# Side-chain changes in a minibinder for a FlgD Ig-like domain-containing protein

The target was the FlgD Ig-like domain-containing protein from Flavihumibacter solisilvae.

Target sequence: MATIDGNQLFHKGSGKIGNYILRQRNGKTVVYSRPVSETNWAPTPRQQKNREKFAKANEYSKKVLTDVQLRNFYSGFLKKKHLTIQTVAVRDFRQPPVVEGIEVRYEQNQAIIRVEADDDTKVTGVEVTVINRDGQVITRGQAQYAEYWYWDFNAGELPKIPGGYRVEAIASDMPGNTGTLTTTLDEQ

Starting minibinder: MSYFEERKESIERMLARLRGRVSGEDYRRAERLFEEAVRNGFAEKTREALRKELNRLFKKARAQ

Here is the predicted structure of the unmutated complex.
Amino acid sequence: MATIDGNQLFHKGSGKIGNYILRQRNGKTVVYSRPVSETNWAPTPRQQKNREKFAKANEYSKKVLTDVQLRNFYSGFLKKKHLTIQTVAVRDFRQPPVVEGIEVRYEQNQAIIRVEADDDTKVTGVEVTVINRDGQVITRGQAQYAEYWYWDFNAGELPKIPGGYRVEAIASDMPGNTGTLTTTLDEQ
Amino acid sequence: MSYFEERKESIERMLARLRGRVSGEDYRRAERLFEEAVRNGFAEKTREALRKELNRLFKKARAQ
Repeated sequence: MATIDGNQLFHKGSGKIGNYILRQRNGKTVVYSRPVSETNWAPTPRQQKNREKFAKANEYSKKVLTDVQLRNFYSGFLKKKHLTIQTVAVRDFRQPPVVEGIEVRYEQNQAIIRVEADDDTKVTGVEVTVINRDGQVITRGQAQYAEYWYWDFNAGELPKIPGGYRVEAIASDMPGNTGTLTTTLDEQ
Repeated sequence: MSYFEERKESIERMLARLRGRVSGEDYRRAERLFEEAVRNGFAEKTREALRKELNRLFKKARAQ
């Protein structure tokens, strides 16, 4: 009887794709391939991912309850008396912000990029990256909150070029989720 | 000030900028969407409807 350490998920011992299990039986080490019936005991990759997702959301809610600033933040969204700080925090953890649009306007020869973003609670930041057609980053930075849904980034003097620019906007929320939109700023 | 009040004040300023720049019918429609959003605490569906209507009206006012 040989001892072999398995090196890949759920492979059979035929030499195609296999994962070997070492077990102690009656003081001996036994080698056998991992059978399909044992995988029915273990959660599937999708089931394991869902368990981890829920566990991380629960960990976040516990962090929120122990952090005064986070607790105060989420308390500002308790509209209905059935909602708790934990419920709102879990929901916010699971729902990333969305970037809905990107537009440009020119003021005093400066390109002002306006980003429209929304979240179930609050968009806490928007990063803007301006990229030329060669893939080179022209400018990158944090947009400034202007009004509800709208964030403005001053991209400076942005010369007109053939093919325009690509603009990437990344919105963030309190848990650190992101939502991204990329668009092209064509001829002006 | 609560986050709901911040949203209200921001949207009230947007509506004020639209007054006189869009038709009275368009303005009243935006007002109704805003009032509904306020009533239900900016629930996602009413928030989205209001956002889309305000975007449409600002584009329309800019084109005139």

However believable they seem, the structures and binding effects described here were computed, and none was measured.

## Helix 1 and the target's aromatic rings

The first variant, Tyr3Glu in the binder's helix 1, was predicted to bind far more weakly than the starting design. Tyrosine had rested against the target's Phe73, Gly76, Phe77 and Lys122. Glutamate kept only the last two, though it formed a salt bridge with Lys122. That charge pair apparently could not replace a ring covering a largely nonpolar patch.

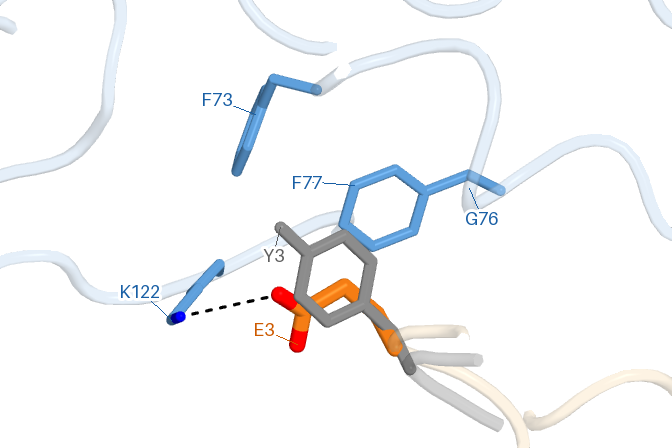
Tyr3Glu with target Phe73, Gly76, Phe77 and Lys122, showing the old side chain in gray, the new in orange and target residues in blue. These views use one predicted model apiece and draw its polar contacts as dashes; the text counts only contacts that most of the models share.

Ile11Thr, farther along helix 1, had a strongly negative predicted effect. Isoleucine had nestled against the target's loop residues Tyr148 and Trp149, whereas the threonine variant could not be placed reliably on the target. A smaller, more polar side chain probably offered those rings too little hydrophobic surface.

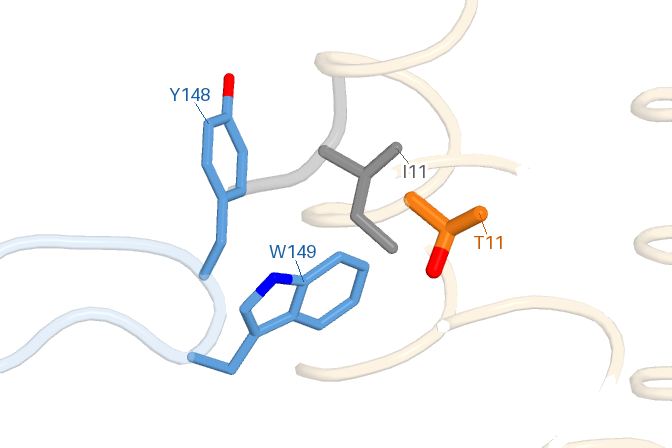
Ile11Thr beside target Tyr148 and Trp149.

## The acidic strands and the phenylalanine patch

In helix 3, Arg51Tyr was predicted to weaken binding greatly. Arginine had formed salt bridges with the target's Glu100 and Glu116 while lying against Trp149. No dependable binding arrangement emerged with tyrosine, plausibly because an uncharged ring could not pair with the acids in the same way.

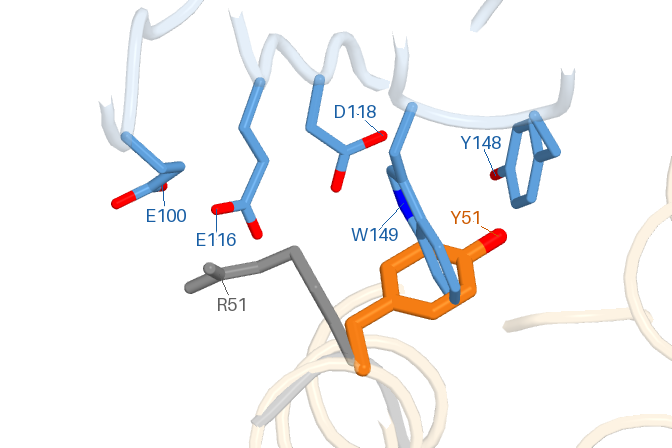
Arg51Tyr, overlaid on the earlier design's pose, with target Glu100, Glu116, Asp118, Tyr148 and Trp149.

For Tyr3Gln, the predicted effect was large and negative. Like glutamate, glutamine touched the target's Phe77 and Lys122 but lost Phe73 and Gly76. Since the neutral replacement also fared badly, the missing ring seemed a likelier explanation than added charge.

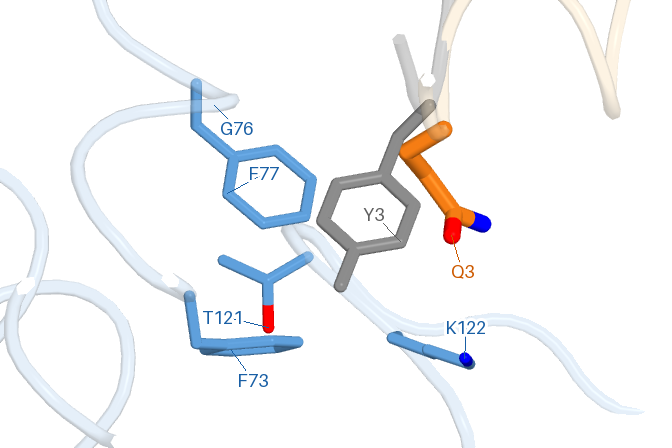
Tyr3Gln among target Phe73, Gly76, Phe77 and Lys122.

The helix 3 variant Glu48Ile was predicted to bind more weakly. Glutamate had sat near the target's Glu100, a potentially repulsive pairing, while isoleucine made no lasting contact with the target. Elsewhere, binder Arg7 gained a hydrogen bond to the backbone of target Asp120, binder Arg51 gained a salt bridge with target Asp118, and binder Arg47 lost touch with target Trp149. These mixed shifts did not clearly explain the decline.

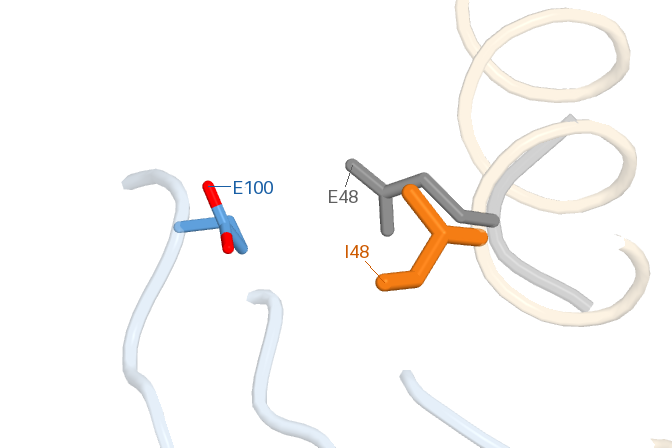
Glu48Ile near target Glu100.

Arg47His, one position earlier, was predicted to weaken binding sharply. Arginine had paired with the target's Asp118 in a salt bridge and leaned on Tyr148 and Trp149. With histidine, the binder's placement became uncertain. Shorter and mostly uncharged at neutral pH, histidine was presumably a poor partner for the aspartate.

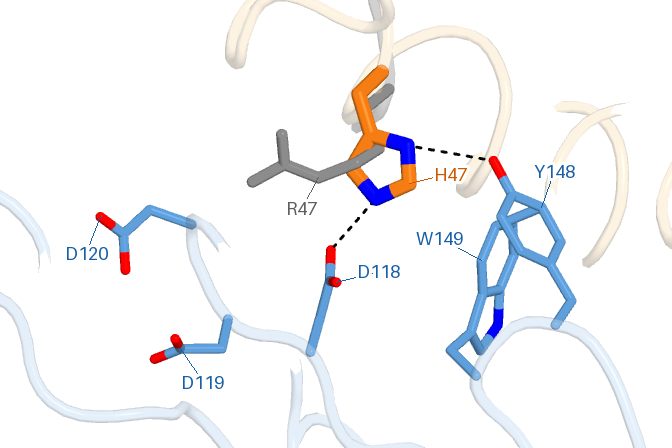
Arg47His with target Asp118, Asp119, Asp120, Tyr148 and Trp149.

Arg47Gln also had a strongly negative predicted effect, and it yielded no trustworthy model of the complex. Glutamine can donate hydrogen bonds but cannot form a salt bridge with target Asp118, which suggested that polarity alone was insufficient. The starting sequence remained the best design so far.

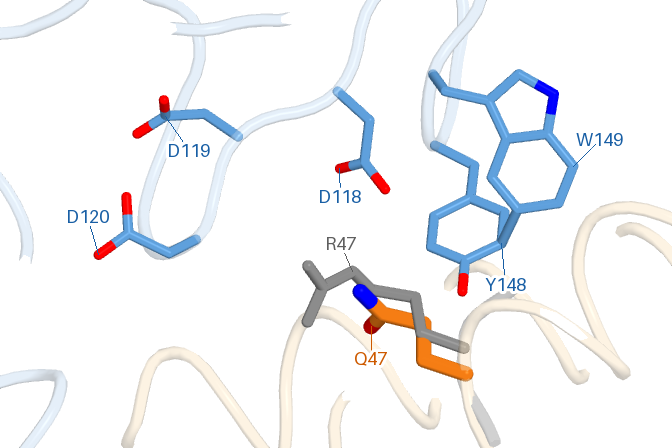
Arg47Gln with target Asp118, Asp119, Asp120, Tyr148 and Trp149.

## Along the face of helix 1

Phe4Leu was predicted to strengthen binding. Phenylalanine had lain against the target's Lys79, whereas leucine met Phe77, a ring also touched by binder Tyr3. Binder Arg47 meanwhile lost its contact with target Tyr148. The smaller, still hydrophobic leucine may have fitted the edge of the phenylalanine patch more comfortably. This variant became the best design so far, and Leu4 was carried forward.

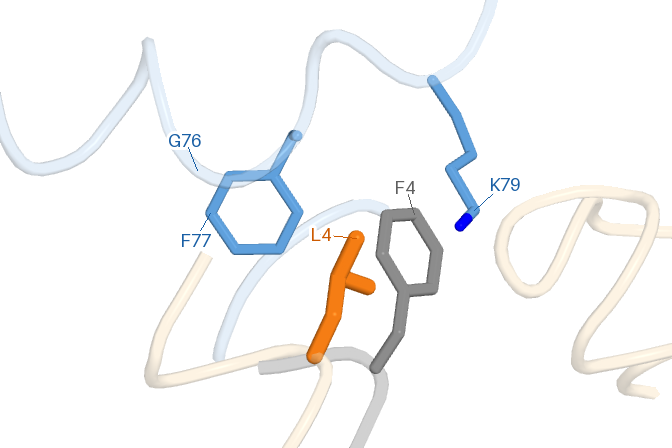
Phe4Leu beside target Gly76, Phe77 and Lys79.

Adding Ser10Leu gave a variant predicted to bind much more weakly than the best design so far. Serine had touched target Tyr148 and hydrogen-bonded to its backbone. Leucine reached both Tyr148 and Trp149, but its side chain could not make that bond.

The neighbors shifted too: binder Arg7 and Ile11 lost their contacts with target Tyr148, including the arginine's hydrogen bond. In exchange, binder Arg7 bonded to the backbone of target Asp119, binder Arg17 bonded to target Tyr148, and binder Met14 reached target Trp149. The small hydroxyl had probably helped keep the aromatic loop aligned with helix 1.

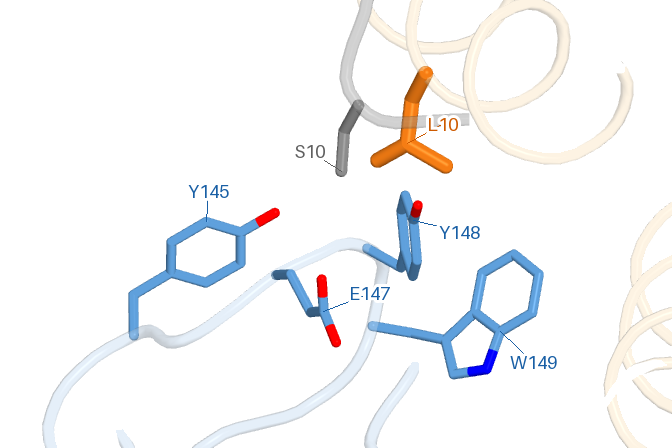
Ser10Leu with target Tyr145, Glu147, Tyr148 and Trp149.

## The arginines of helix 3

The predicted effect of Arg47Tyr was strongly negative. In the best design so far, arginine formed a salt bridge with the target's Asp118, hydrogen-bonded to the Asp119 backbone and touched Trp149. Tyrosine left the complex without a well-defined arrangement, as histidine and glutamine had. Together, these results pointed to a need for arginine's charge and reach.

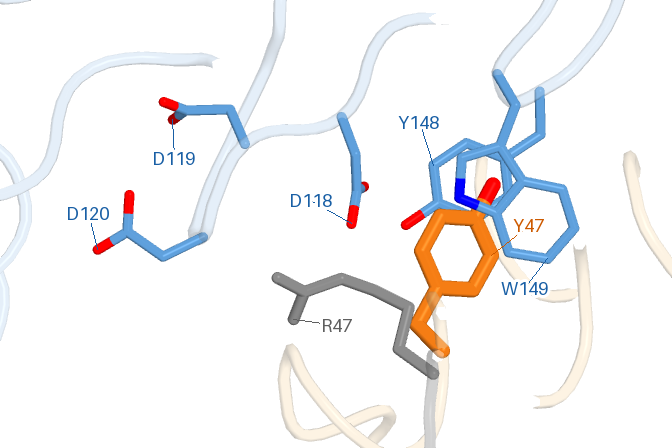
Arg47Tyr, overlaid on the earlier design's pose, with target Asp118, Asp119, Asp120, Tyr148 and Trp149.

Arg51Leu was predicted to weaken binding by a wide margin. The binder settled in a different pose, with leucine against the target's Tyr148 and Trp149 and this position's salt bridges to Glu100 and Glu116 gone. Those charge pairs may have helped orient the binder in a way that hydrophobic contact could not.

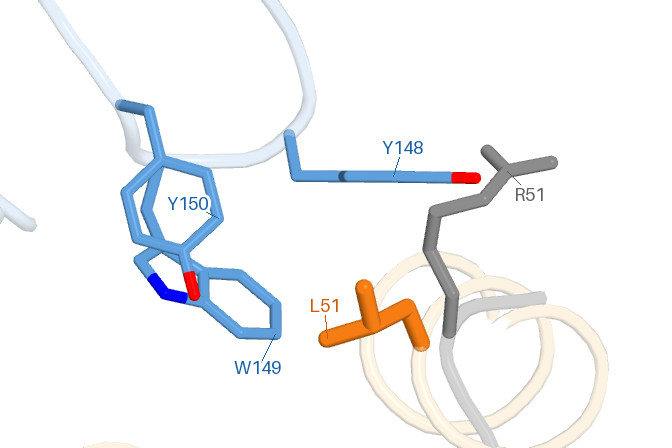
Arg51Leu, with the old binder overlaid on the new pose, beside target Tyr148, Trp149 and Tyr150.

## Around the target's Phe77 and Trp149

With Tyr3Arg, the design was predicted to bind far more weakly. Tyrosine had covered the target's Phe73, Phe77 and Lys122, while the arginine variant found no convincing placement. A positive charge near that lysine may have hurt, but loss of the ring was what the acidic, neutral and basic replacements shared.

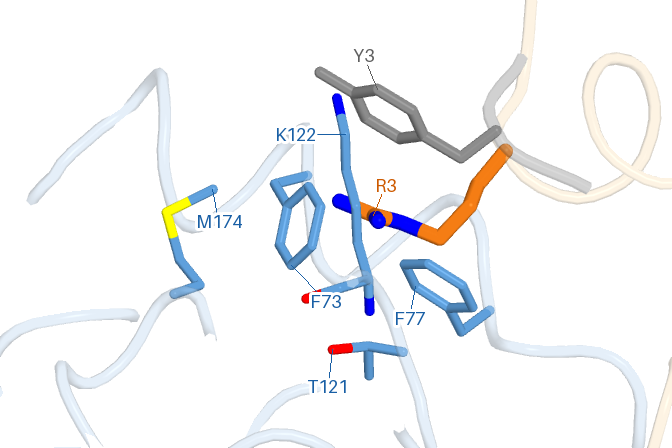
Tyr3Arg, overlaid on the earlier design's pose, with target Phe73, Phe77, Thr121, Lys122 and Met174.

Ile11Leu had a large negative predicted effect. Leucine kept the contact with target Trp149 but lost Tyr148, which also lost its hydrogen bonds to binder Arg7 and Ser10 and its packing against Arg7. New contacts appeared from binder Met14 and Asn55 to target Trp149, and from binder Arg17 to target Tyr148, apparently without compensating. Leucine preserved hydrophobicity and threonine had preserved branching near the backbone, so the site seemed to need both.

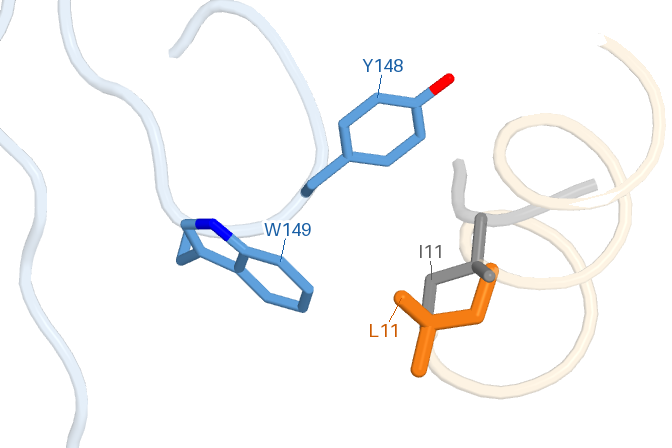
Ile11Leu beside target Tyr148 and Trp149.

Leu50Phe, in helix 3, was predicted to weaken binding severely. Leucine had sat against target Trp149, as had binder Ile11 and Leu54. The phenylalanine complex was too uncertain for its contacts to be read, though a larger, rigid ring may have crowded the tryptophan or the binder's own core.

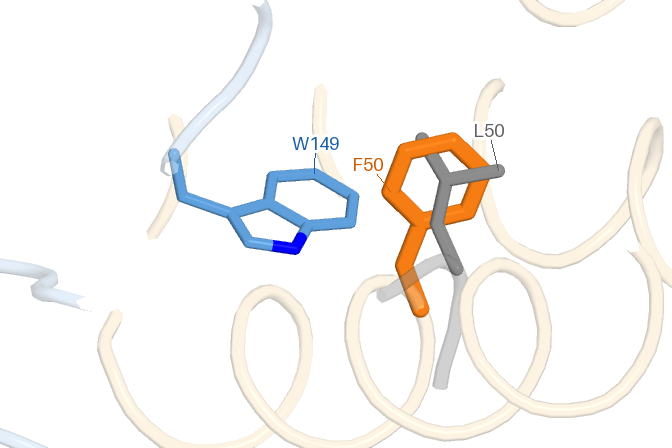
Leu50Phe next to target Trp149.

## Helix 3 opposite the target's Glu116

The Asn55Arg variant was predicted to bind more tightly. Asparagine had hydrogen-bonded to the target's Glu116 and Tyr150, and arginine traded those bonds for a salt bridge with Glu116. Another long, positive side chain probably suited the acidic surface already engaged by binder Arg51, one helical turn away. The change was kept.

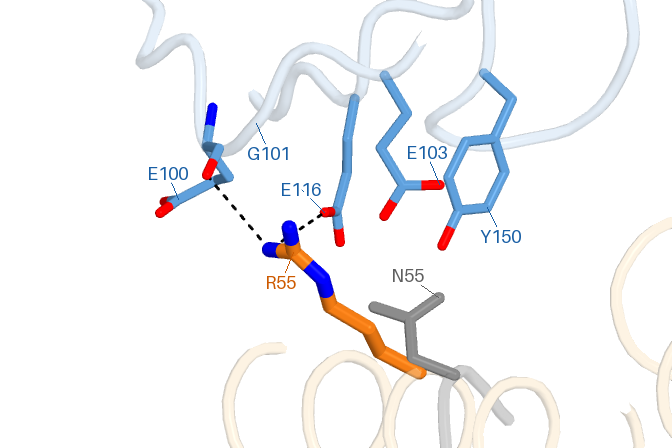
Asn55Arg with target Glu100, Glu103, Glu116 and Tyr150.

## The whole interface

The best design overall was Phe4Leu + Asn55Arg, which was predicted to bind far more tightly than the starting design and had a confidently modelled interface.

Final sequence: MSYLEERKESIERMLARLRGRVSGEDYRRAERLFEEAVRNGFAEKTREALRKELRRLFKKARAQ

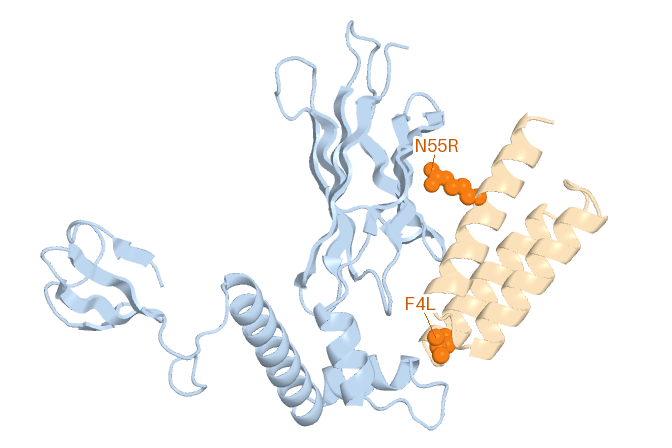
The final complex, with the target in pale blue, the binder in pale orange and the side chains changed by Phe4Leu + Asn55Arg as orange spheres.

The predictions favored a binder that fitted closely around the target's Tyr148 and Trp149. That meant a small hydrogen-bonding serine at binder position 10, isoleucine at 11 and leucine at 50. Binder Arg7, Met14, Arg17 and Leu54 also contacted this region, though they were never varied. At the target's Phe73 and Phe77, the preferred binder residues were an aromatic tyrosine at 3 and leucine at 4.

Opposite the target's Glu100, Glu116 and Asp118, the predictions favored arginines at binder positions 47, 51 and 55. Binder Glu48 was still preferred to isoleucine, despite the nearby like charge. The changes to avoid, by these predictions, were removing the ring at position 3, giving up the positive charge at 47 or 51, adding bulk at 10 or 50, and reshaping position 11 even slightly.